# Substitutions in a minibinder against a hemerythrin-like protein

The target was a hemerythrin-like domain-containing protein from Candidatus Pelagibacteraceae, possibly a single domain of it.

Target sequence: MTTILEFMSVDHDRLDNKIRMYSIEKLVDIEQAESIFLSFKDELERHIIWEEDILFPVFEKKTGIKDGGPTSVMRMEHNQIKNHLQEIKRKLHTKKIQGPCKEEVALFKVLESHNQKEENILYPGIDNLTNEQEKEQMIKQMSLNK

Starting binder, 68 residues: MRRRRLNEELAEFLESFVDAAFPNNPEAREEFLEMIKEFLESGDVSESSFSEFFAKMLSLFLRVQSEQ

Computed backbone of the complex, before any changes:
Amino acid sequence: MTTILEFMSVDHDRLDNKIRMYSIEKLVDIEQAESIFLSFKDELERHIIWEEDILFPVFEKKTGIKDGGPTSVMRMEHNQIKNHLQEIKRKLHTKKIQGPCKEEVALFKVLESHNQKEENILYPGIDNLTNEQEKEQMIKQMSLNK
Amino acid sequence: MRRRRLNEELAEFLESFVDAAFPNNPEAREEFLEMIKEFLESGDVSESSFSEFFAKMLSLFLRVQSEQ
């Protein structure tokens, strides 16, 4: 049976590959790089919705921990990520970027740490707190919201 | 990211759970923080080690909460 860690890690890998393609394409075709970035932004924000609407509420209900806890930390980092994504989008649309801007540097740094907290701690924690039926239901809900 | 810095960030994340878990029970909070310290001092902190440790910590937390 597929675990939350397995399902979400596949999506992290897919998103990591997309942002790597963006970085490469920026060197050769800025219009294609912008198209890849917009797709990455949309897909990452959908991934965040899965976490905030489906996964985090399960953790919060099972533990009784919400404010000040690990899901609160993750929600705060999600806001930082969304802000960086919007600024990069704006800069791509209005100006030609020749190297990494400060928002890209900040985005890659926060994402790396953020994803590691999820894969090492939070997703395995959610898997530990849930049975097979609960996992199947969460994955079904996330799959329907693609 | 360097392994040492990653382990520090993961430890801080574990501490955020403990701090939020026991707002009114400082004795339990100190006990769980000591568990994290002992885990880190064990020296073998890998991805599977963090997940196994957190599973044990969650199990113990839920038991403590049910006894309230």

The site combined nonpolar target residues (Phe59, Ile65, Pro70, Val73, Met74, Ile121, Leu129) with a glycine-rich loop and polar helical residues such as Glu112, Lys117 and Asn120. The binder faced it with helices 1 and 3.

All structures and binding effects here were computed, not measured. Each variant carried substitutions in the binder and was compared with the baseline, the best design up to that point.

## Ala21Val + Ser51Tyr + Ala55Thr

In helix 3, Ser51 shared a backbone hydrogen bond with target Asn120 and lay against Pro124. Ala21 and Ala55 grazed target Ile65 and Asn128, respectively. The prediction was a much worse binder, with no reliable placement. Tyrosine may have been too bulky where the backbones met.

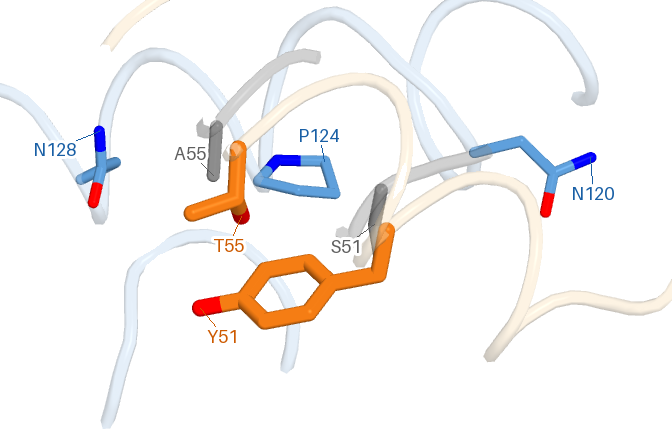
Ser51Tyr + Ala55Thr near target Asn120, Pro124 and Asn128, with old side chains gray, new ones orange and target residues blue. Dashes in these pictures mark polar contacts in a single prediction; the text goes by what most predictions agree on, which may be fewer bonds.

## Phe17Met + Ala55Val + Phe61Tyr

Phe17, in helix 1, rested on target Phe59, Ile65 and Pro70. In helix 3, Ala55 brushed target Asn128, and Phe61 met target Thr63 and Ile65. Introduced into the baseline, the substitutions produced a large loss in predicted binding. No dependable complex emerged, perhaps because flexible methionine replaced a broad, rigid ring.

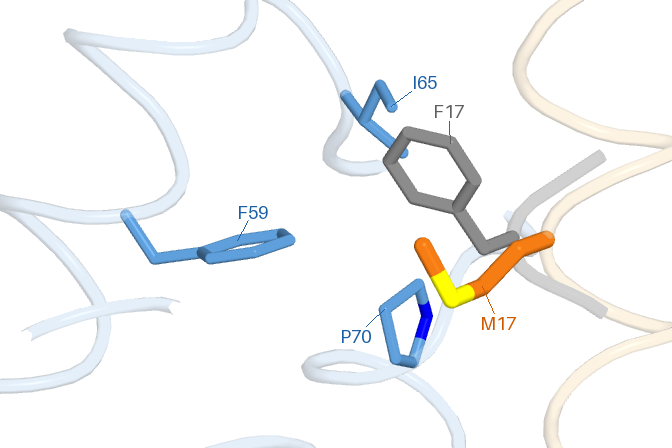
Phe17Met beside target Phe59, Ile65 and Pro70.

## Leu10Ile + Ala21Met + Glu47Gln

The binder was altered at Leu10, which touched target Lys117, Asn120 and Ile121; at Ala21, beside target Ile65; and at Glu47, on target Asn120 near the like-charged Glu119. Its modelled grip loosened.

Ile10 traded target Lys117 for Gln116, Met21 still only grazed the target, and Gln47 hydrogen-bonded to the backbone of target Glu119. Binder Met1 lost its contacts. Removing a likely charge repulsion was not enough, and the contacts left the decline unexplained.

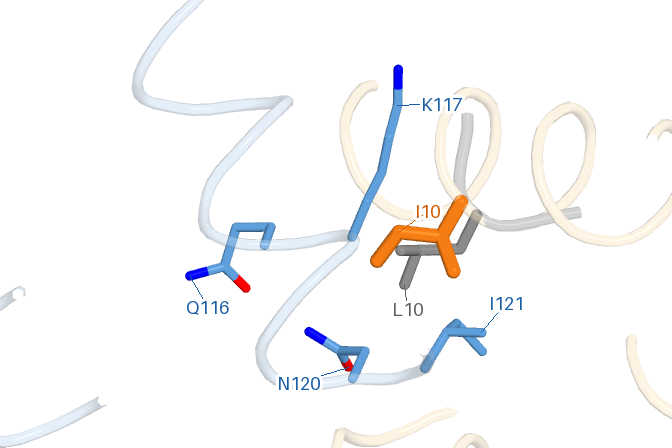
Leu10Ile among target Gln116, Lys117, Asn120 and Ile121.

## Phe17Ser + Ala20Ser + Ser51Met

Phe17 covered the target's Phe59 patch, Ala20 skimmed the target loop, and Ser51 bonded to target Asn120. Predicted binding was far worse than the baseline's, and the binder's position was uncertain. A small, polar serine at 17 probably left the nonpolar patch uncovered.

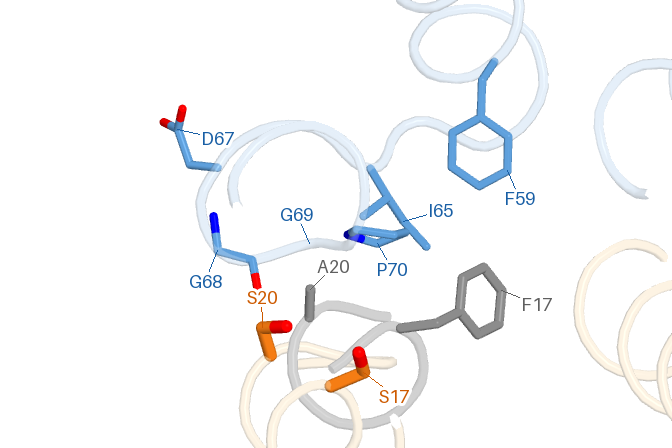
Phe17Ser + Ala20Ser, laid onto the earlier pose, near target Phe59, Ile65 and Asp67 to Pro70.

## Leu6His + Phe13Val + Phe17Leu

Along helix 1, Leu6 touched target Gln116, Phe13 nestled among target Pro70, Val73, Met74, Lys117 and Ile121, and Phe17 covered the adjoining patch. The set was a large loss for computed binding. No convincing complex formed, plausibly because smaller aliphatic groups could not fill the space of two rings.

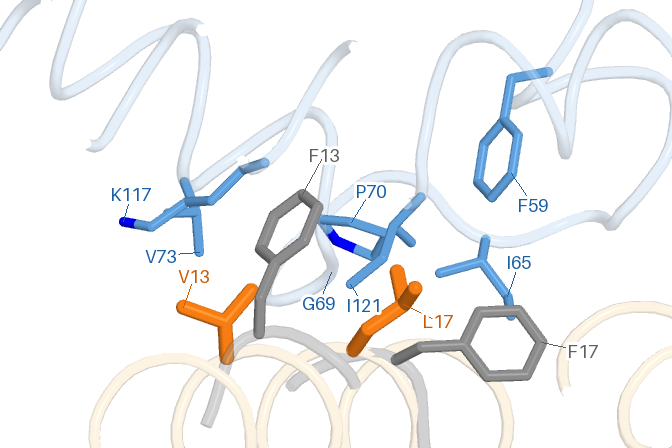
Phe13Val + Phe17Leu, laid onto the earlier pose, near target Phe59, Pro70, Val73 and Ile121.

## Leu6Phe + Leu14Pro + Phe54Leu

Leu6 contacted target Gln116, Leu14 target Ile121, and Phe54 target Phe59, Ile121 and Gly125. The variant was predicted to be a far poorer binder and could not be placed reliably. Proline lacks a backbone amide hydrogen and may have disrupted helix 1, while leucine at 54 offered less packing surface.

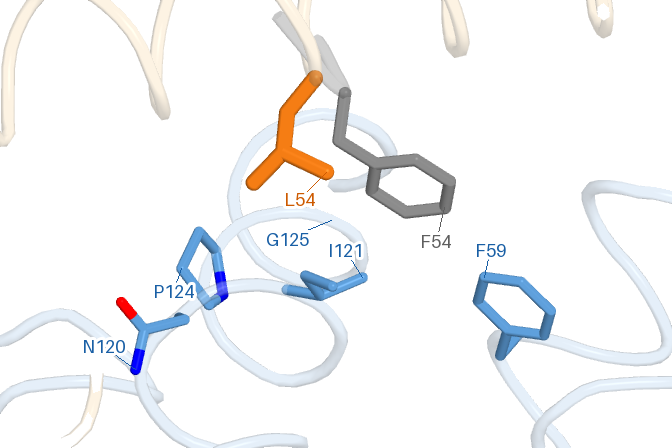
Phe54Leu, laid onto the earlier pose, near target Phe59, Ile121 and Gly125.

## Leu6Ile + Phe17Arg + Ala20Gly

Leu6 lay on target Gln116, Phe17 on the nonpolar patch, and Ala20 beside the target loop. Together, the substitutions produced a steep drop in expected binding. The binder adopted a different pose, with Arg17 forming a salt bridge to target Glu25. The cost of burying a charge may have disfavored the original site.

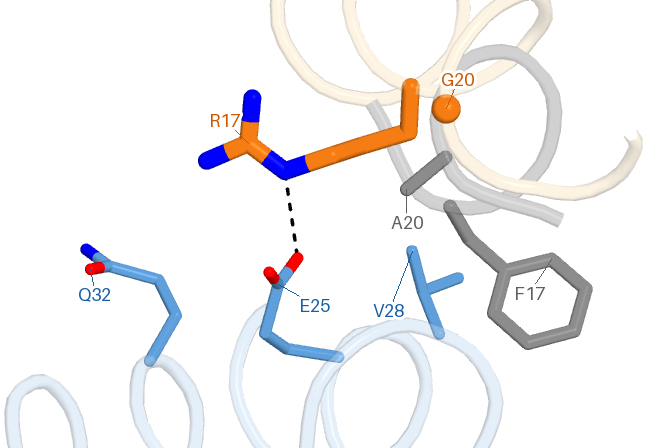
Phe17Arg + Ala20Gly near target Glu25, Val28 and Gln32, with the old binder laid onto the new pose.

## Leu14Met + Ala55Ile + Gln65Arg

The binder was changed at Leu14, on target Ile121; at Ala55, just reaching target Asn128; and at Gln65, which had no steady partner. Its predicted grip tightened, and this variant became the baseline.

Met14 kept the old contact, Ile55 packed against target Asn128, and Arg65 hydrogen-bonded to the backbone of target Thr63. Binder Ser51 also gained a hydrogen bond to the backbone of target Asn120. Longer side chains probably extended the reach of helix 3, though no single substitution could be credited.

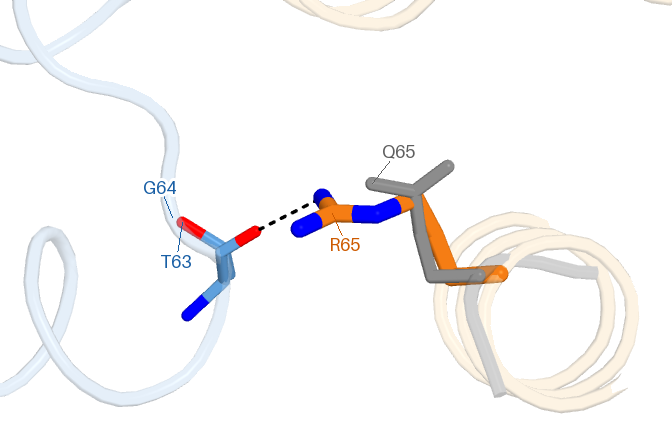
Gln65Arg beside target Thr63 and Gly64.

## Arg2Lys + Phe50Gln + Leu58Ile

In the new baseline, Arg2 formed a salt bridge with target Glu112, Phe50 touched target Ile121, and Leu58 lay over target Gly125 and Leu129. Modelled binding fell far below the baseline's, with no trustworthy pose. Losing a ring and adding a β-branched residue may have disturbed the packing of helix 3.

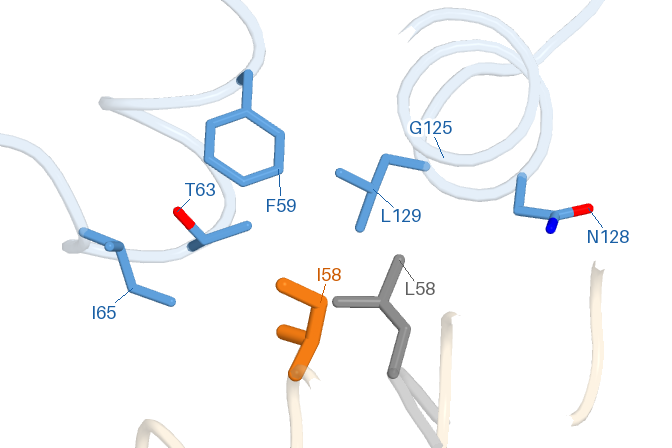
Leu58Ile near target Phe59, Gly125, Asn128 and Leu129.

## Ser16Ala + Glu47Ser + Arg65Lys

Ser16 skimmed the target around Gly69, Glu47 leaned on target Asn120, and Arg65 bonded to target Thr63. The set was predicted to be roughly binding-neutral and was not kept. Ala16 remained a light contact, Ser47 hydrogen-bonded to target Asn120, and Lys65 had no steady partner. Either these polar contacts mattered little or their changes cancelled.

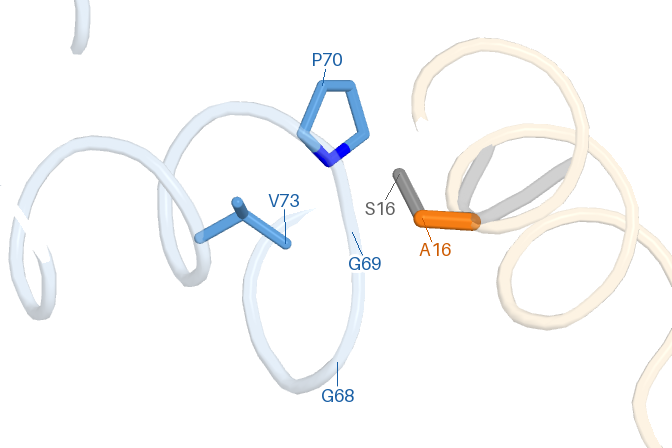
Ser16Ala beside target Gly68, Gly69, Pro70 and Val73.

## Glu9Asp + Phe13Leu + Arg65Ile

Glu9 hydrogen-bonded to target Ser113, Phe13 bridged the target's Pro70 and Ile121 regions, and Arg65 bonded to target Thr63. The calculation pointed to a much weaker binder. Both hydrogen bonds disappeared, and Leu13 kept target Lys117 and Ile121 but lost Pro70, Val73 and Met74. The shorter side chains apparently could not span the same distances.

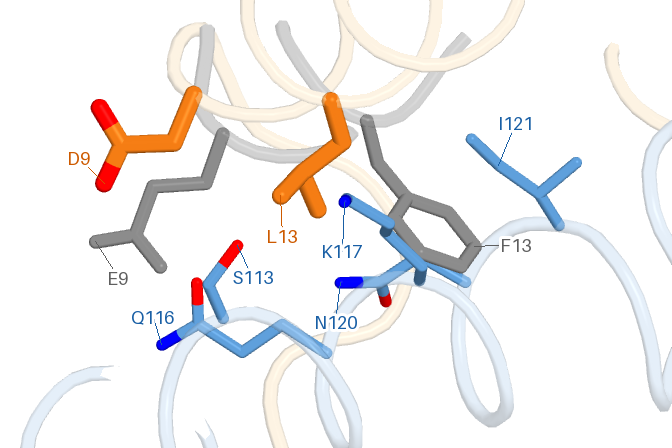
Phe13Leu + Glu9Asp near target Ser113, Lys117 and Ile121, with the old binder laid onto the new pose.

## Met1Ser + Leu10Asn + Arg63Glu

Leu10 now lay against target Gln116, Lys117 and Asn120, whereas binder Met1 and Arg63 had no lasting target contact. Introduced into the baseline, the substitutions produced a gain in predicted binding and were carried forward.

Asn10 touched target Ile121, and binder Leu6 gained contact with target Glu112 and Ser113. Ser1 and Glu63 found no steady partners. A compact polar residue may have suited the largely polar surroundings of position 10, although indirect effects of the other two substitutions could not be excluded.

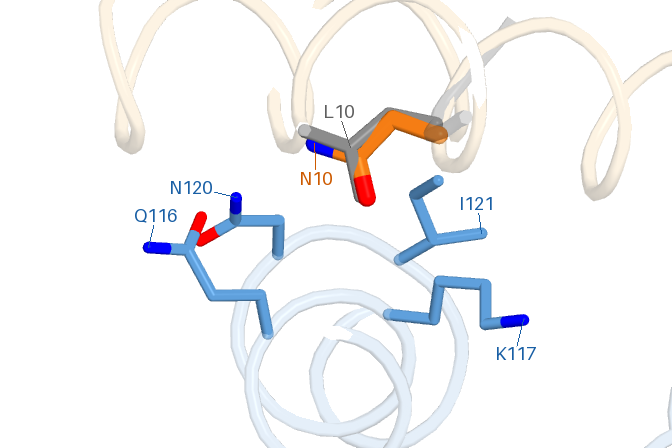
Leu10Asn among target Gln116, Lys117, Asn120 and Ile121.

## Leu6Ala + Phe17Trp + Glu47Gln

The binder was altered at Leu6, on target Glu112, Ser113 and Gln116; at Phe17, on the nonpolar patch; and at Glu47, on target Asn120. Its computed hold weakened greatly. Ala6 lost contact, Trp17 kept the old ring's partners, and Gln47 added a hydrogen bond to target Asn120. Lost packing at 6 or a poorer fit of the larger ring could have been responsible.

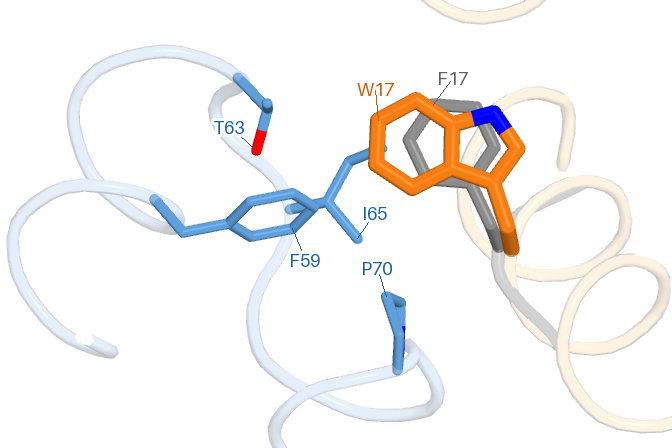
Phe17Trp against target Phe59, Thr63, Ile65 and Pro70.

## Leu6Gln + Asn10Tyr + Ala21Trp

Leu6 rested on the target's polar helical stretch, Asn10 touched target Ile121, and Ala21 grazed target Ile65. Expected binding was far below that of the baseline.

Tyr10 hydrogen-bonded to target Gln116 and Asn120, and Trp21 settled on target Ile65, but Gln6 scarcely reached the target. Binder Phe13 lost target Leu122, and binder Met14 lost target Ile121. The bulky additions may have made their contacts at the expense of existing packing.

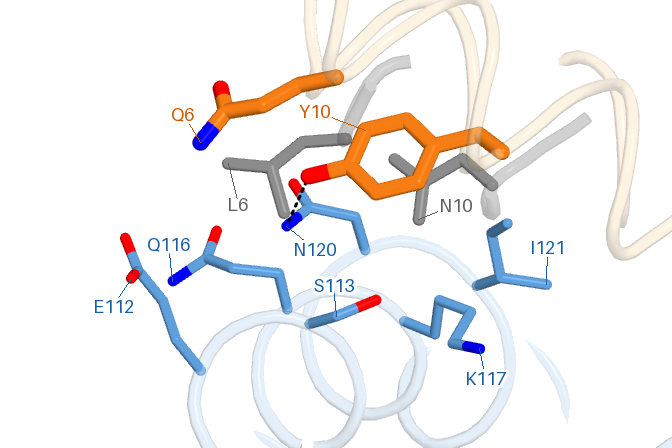
Asn10Tyr + Leu6Gln near target Glu112, Gln116, Asn120 and Ile121.

## Leu6Met + Phe17Met + Arg65Lys

Leu6 met target Glu112, Ser113 and Gln116, Phe17 covered the nonpolar patch, and Arg65 bonded to the backbone of target Lys62 and Thr63. The combination was a heavy loss for predicted binding. Met6 stayed in contact and Lys65 moved to target Gly64, but Met17 no longer reached target Phe59. As with the earlier Phe17Met, lost aromatic packing was a plausible cause.

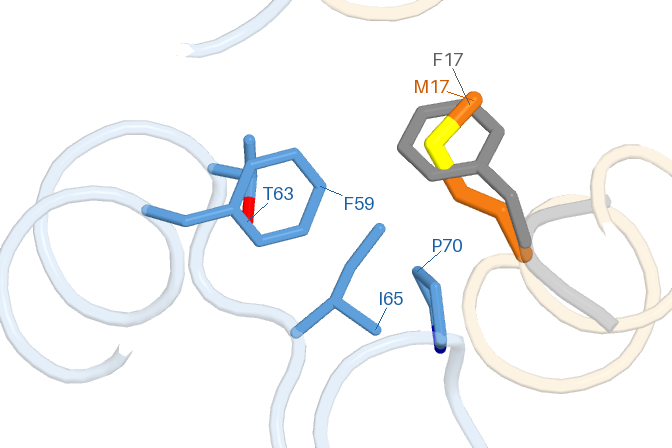
Phe17Met near target Phe59, Thr63, Ile65 and Pro70.

## Arg2Gln + Ala20Arg + Ile55Val

Arg2 paired with target Glu112, Ala20 skimmed the target loop, and Ile55 rested on target Asn128. The forecast was a much poorer binder. The pose changed, with Gln2 on target Val10, Arg20 paired with target Glu25, and Val55 out of contact. Arginine may have lacked room beside the loop.

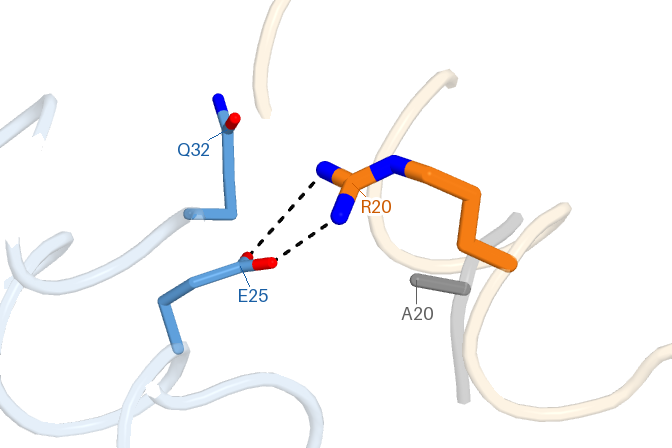
Ala20Arg near target Glu25 and Gln32, with the old binder laid onto the new pose.

## Phe13Trp + Phe17Val + Ser51His

Phe13 and Phe17 both touched target Pro70, and Ser51 sat against target Asn120 and Pro124. Placed in the baseline, the substitutions sharply reduced modelled binding and left no credible pose. Enlarging one ring presumably could not make up for removing the other, and histidine may have crowded the target backbone.

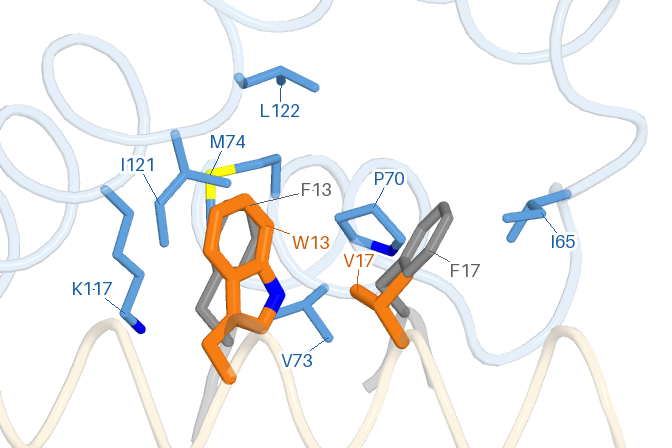
Phe13Trp + Phe17Val near target Ile65, Pro70, Met74 and Ile121.

## Glu47Ile + Ile55Val + Leu58Phe

Helix 3 was altered where Glu47 met target Asn120, Ile55 met target Asn128, and Leu58 met target Gly125 and Leu129. The binder's predicted grip loosened greatly. Ile47 and Phe58 kept the same partners, but Val55 made only glancing contact. Binder Phe17 lost target Ile65 and binder Phe61 lost target Thr63, suggesting that the ring at 58 displaced its neighbors.

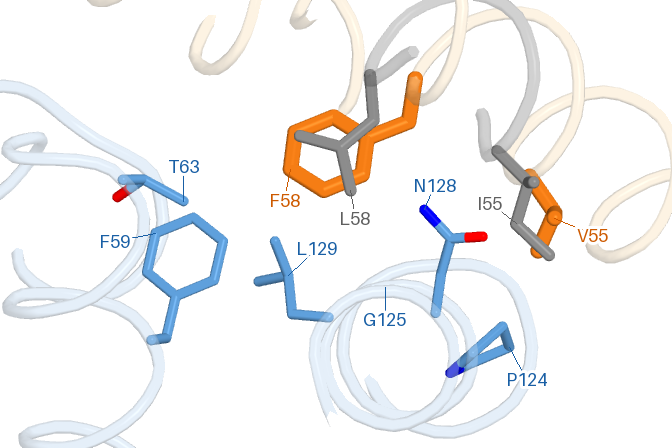
Leu58Phe + Ile55Val near target Pro124, Gly125, Asn128 and Leu129.

## Arg2Glu + Phe17Tyr + Ala21Val

Arg2 paired with target Glu112, Phe17 lay on the nonpolar patch, and Ala21 brushed target Ile65. Computed binding was much worse than the baseline's, with no reliable complex. Charge reversal probably turned attraction into repulsion, and the tyrosine hydroxyl may have lacked a partner.

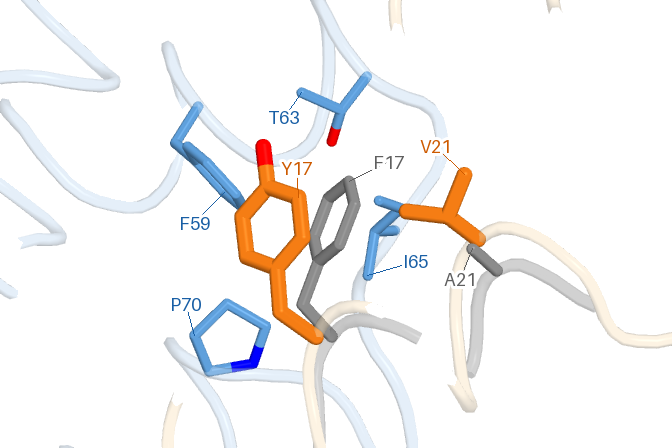
Phe17Tyr + Ala21Val near target Phe59, Thr63, Ile65 and Pro70.

## The final design

The best design carried Leu14Met + Ala55Ile + Gln65Arg and Met1Ser + Leu10Asn + Arg63Glu. It was predicted to bind better than the start, with a confidently modelled interface.

Final sequence: SRRRRLNEENAEFMESFVDAAFPNNPEAREEFLEMIKEFLESGDVSESSFSEFFIKMLSLFLEVRSEQ

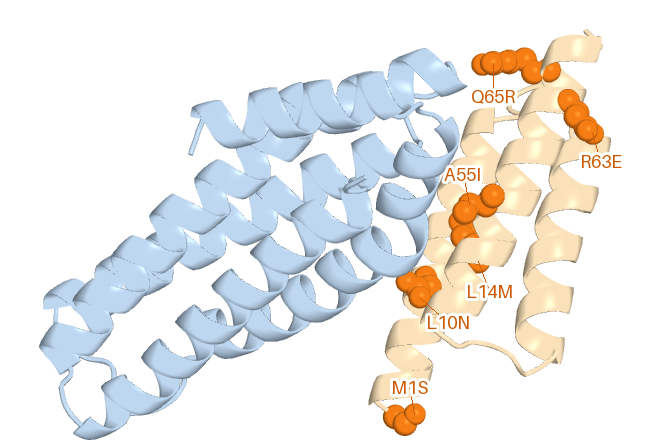
The final complex, with the target pale blue, the binder pale orange and side chains that differ from the start as orange spheres.

## What the target wanted from a binder

Because substitutions always came in groups, preferences at single positions remained inferences. The predictions favored phenylalanine at binder positions 13 and 17, covering the nonpolar surface around target Phe59, Pro70 and Ile121. Every variant that replaced either ring fared far worse, even with another aromatic. Elsewhere in helix 1, they favored Leu6 and Met14 for packing, a compact Asn10, and Arg2 and Glu9 opposite target Glu112 and Lys117.

On helix 3, the favored arrangement had a small Ser51 against the backbone of target Asn120, followed by nonpolar Phe54, Ile55, Leu58 and Phe61. Binder positions 47 and 65 appeared more tolerant, accepting serine and lysine together.

The predictions argued against bulk at binder positions 20, 21 and 51, proline within helix 1, and reshaping Leu58. Above all, they favored preserving the aromatic packing over adding hydrogen bonds or salt bridges at its expense.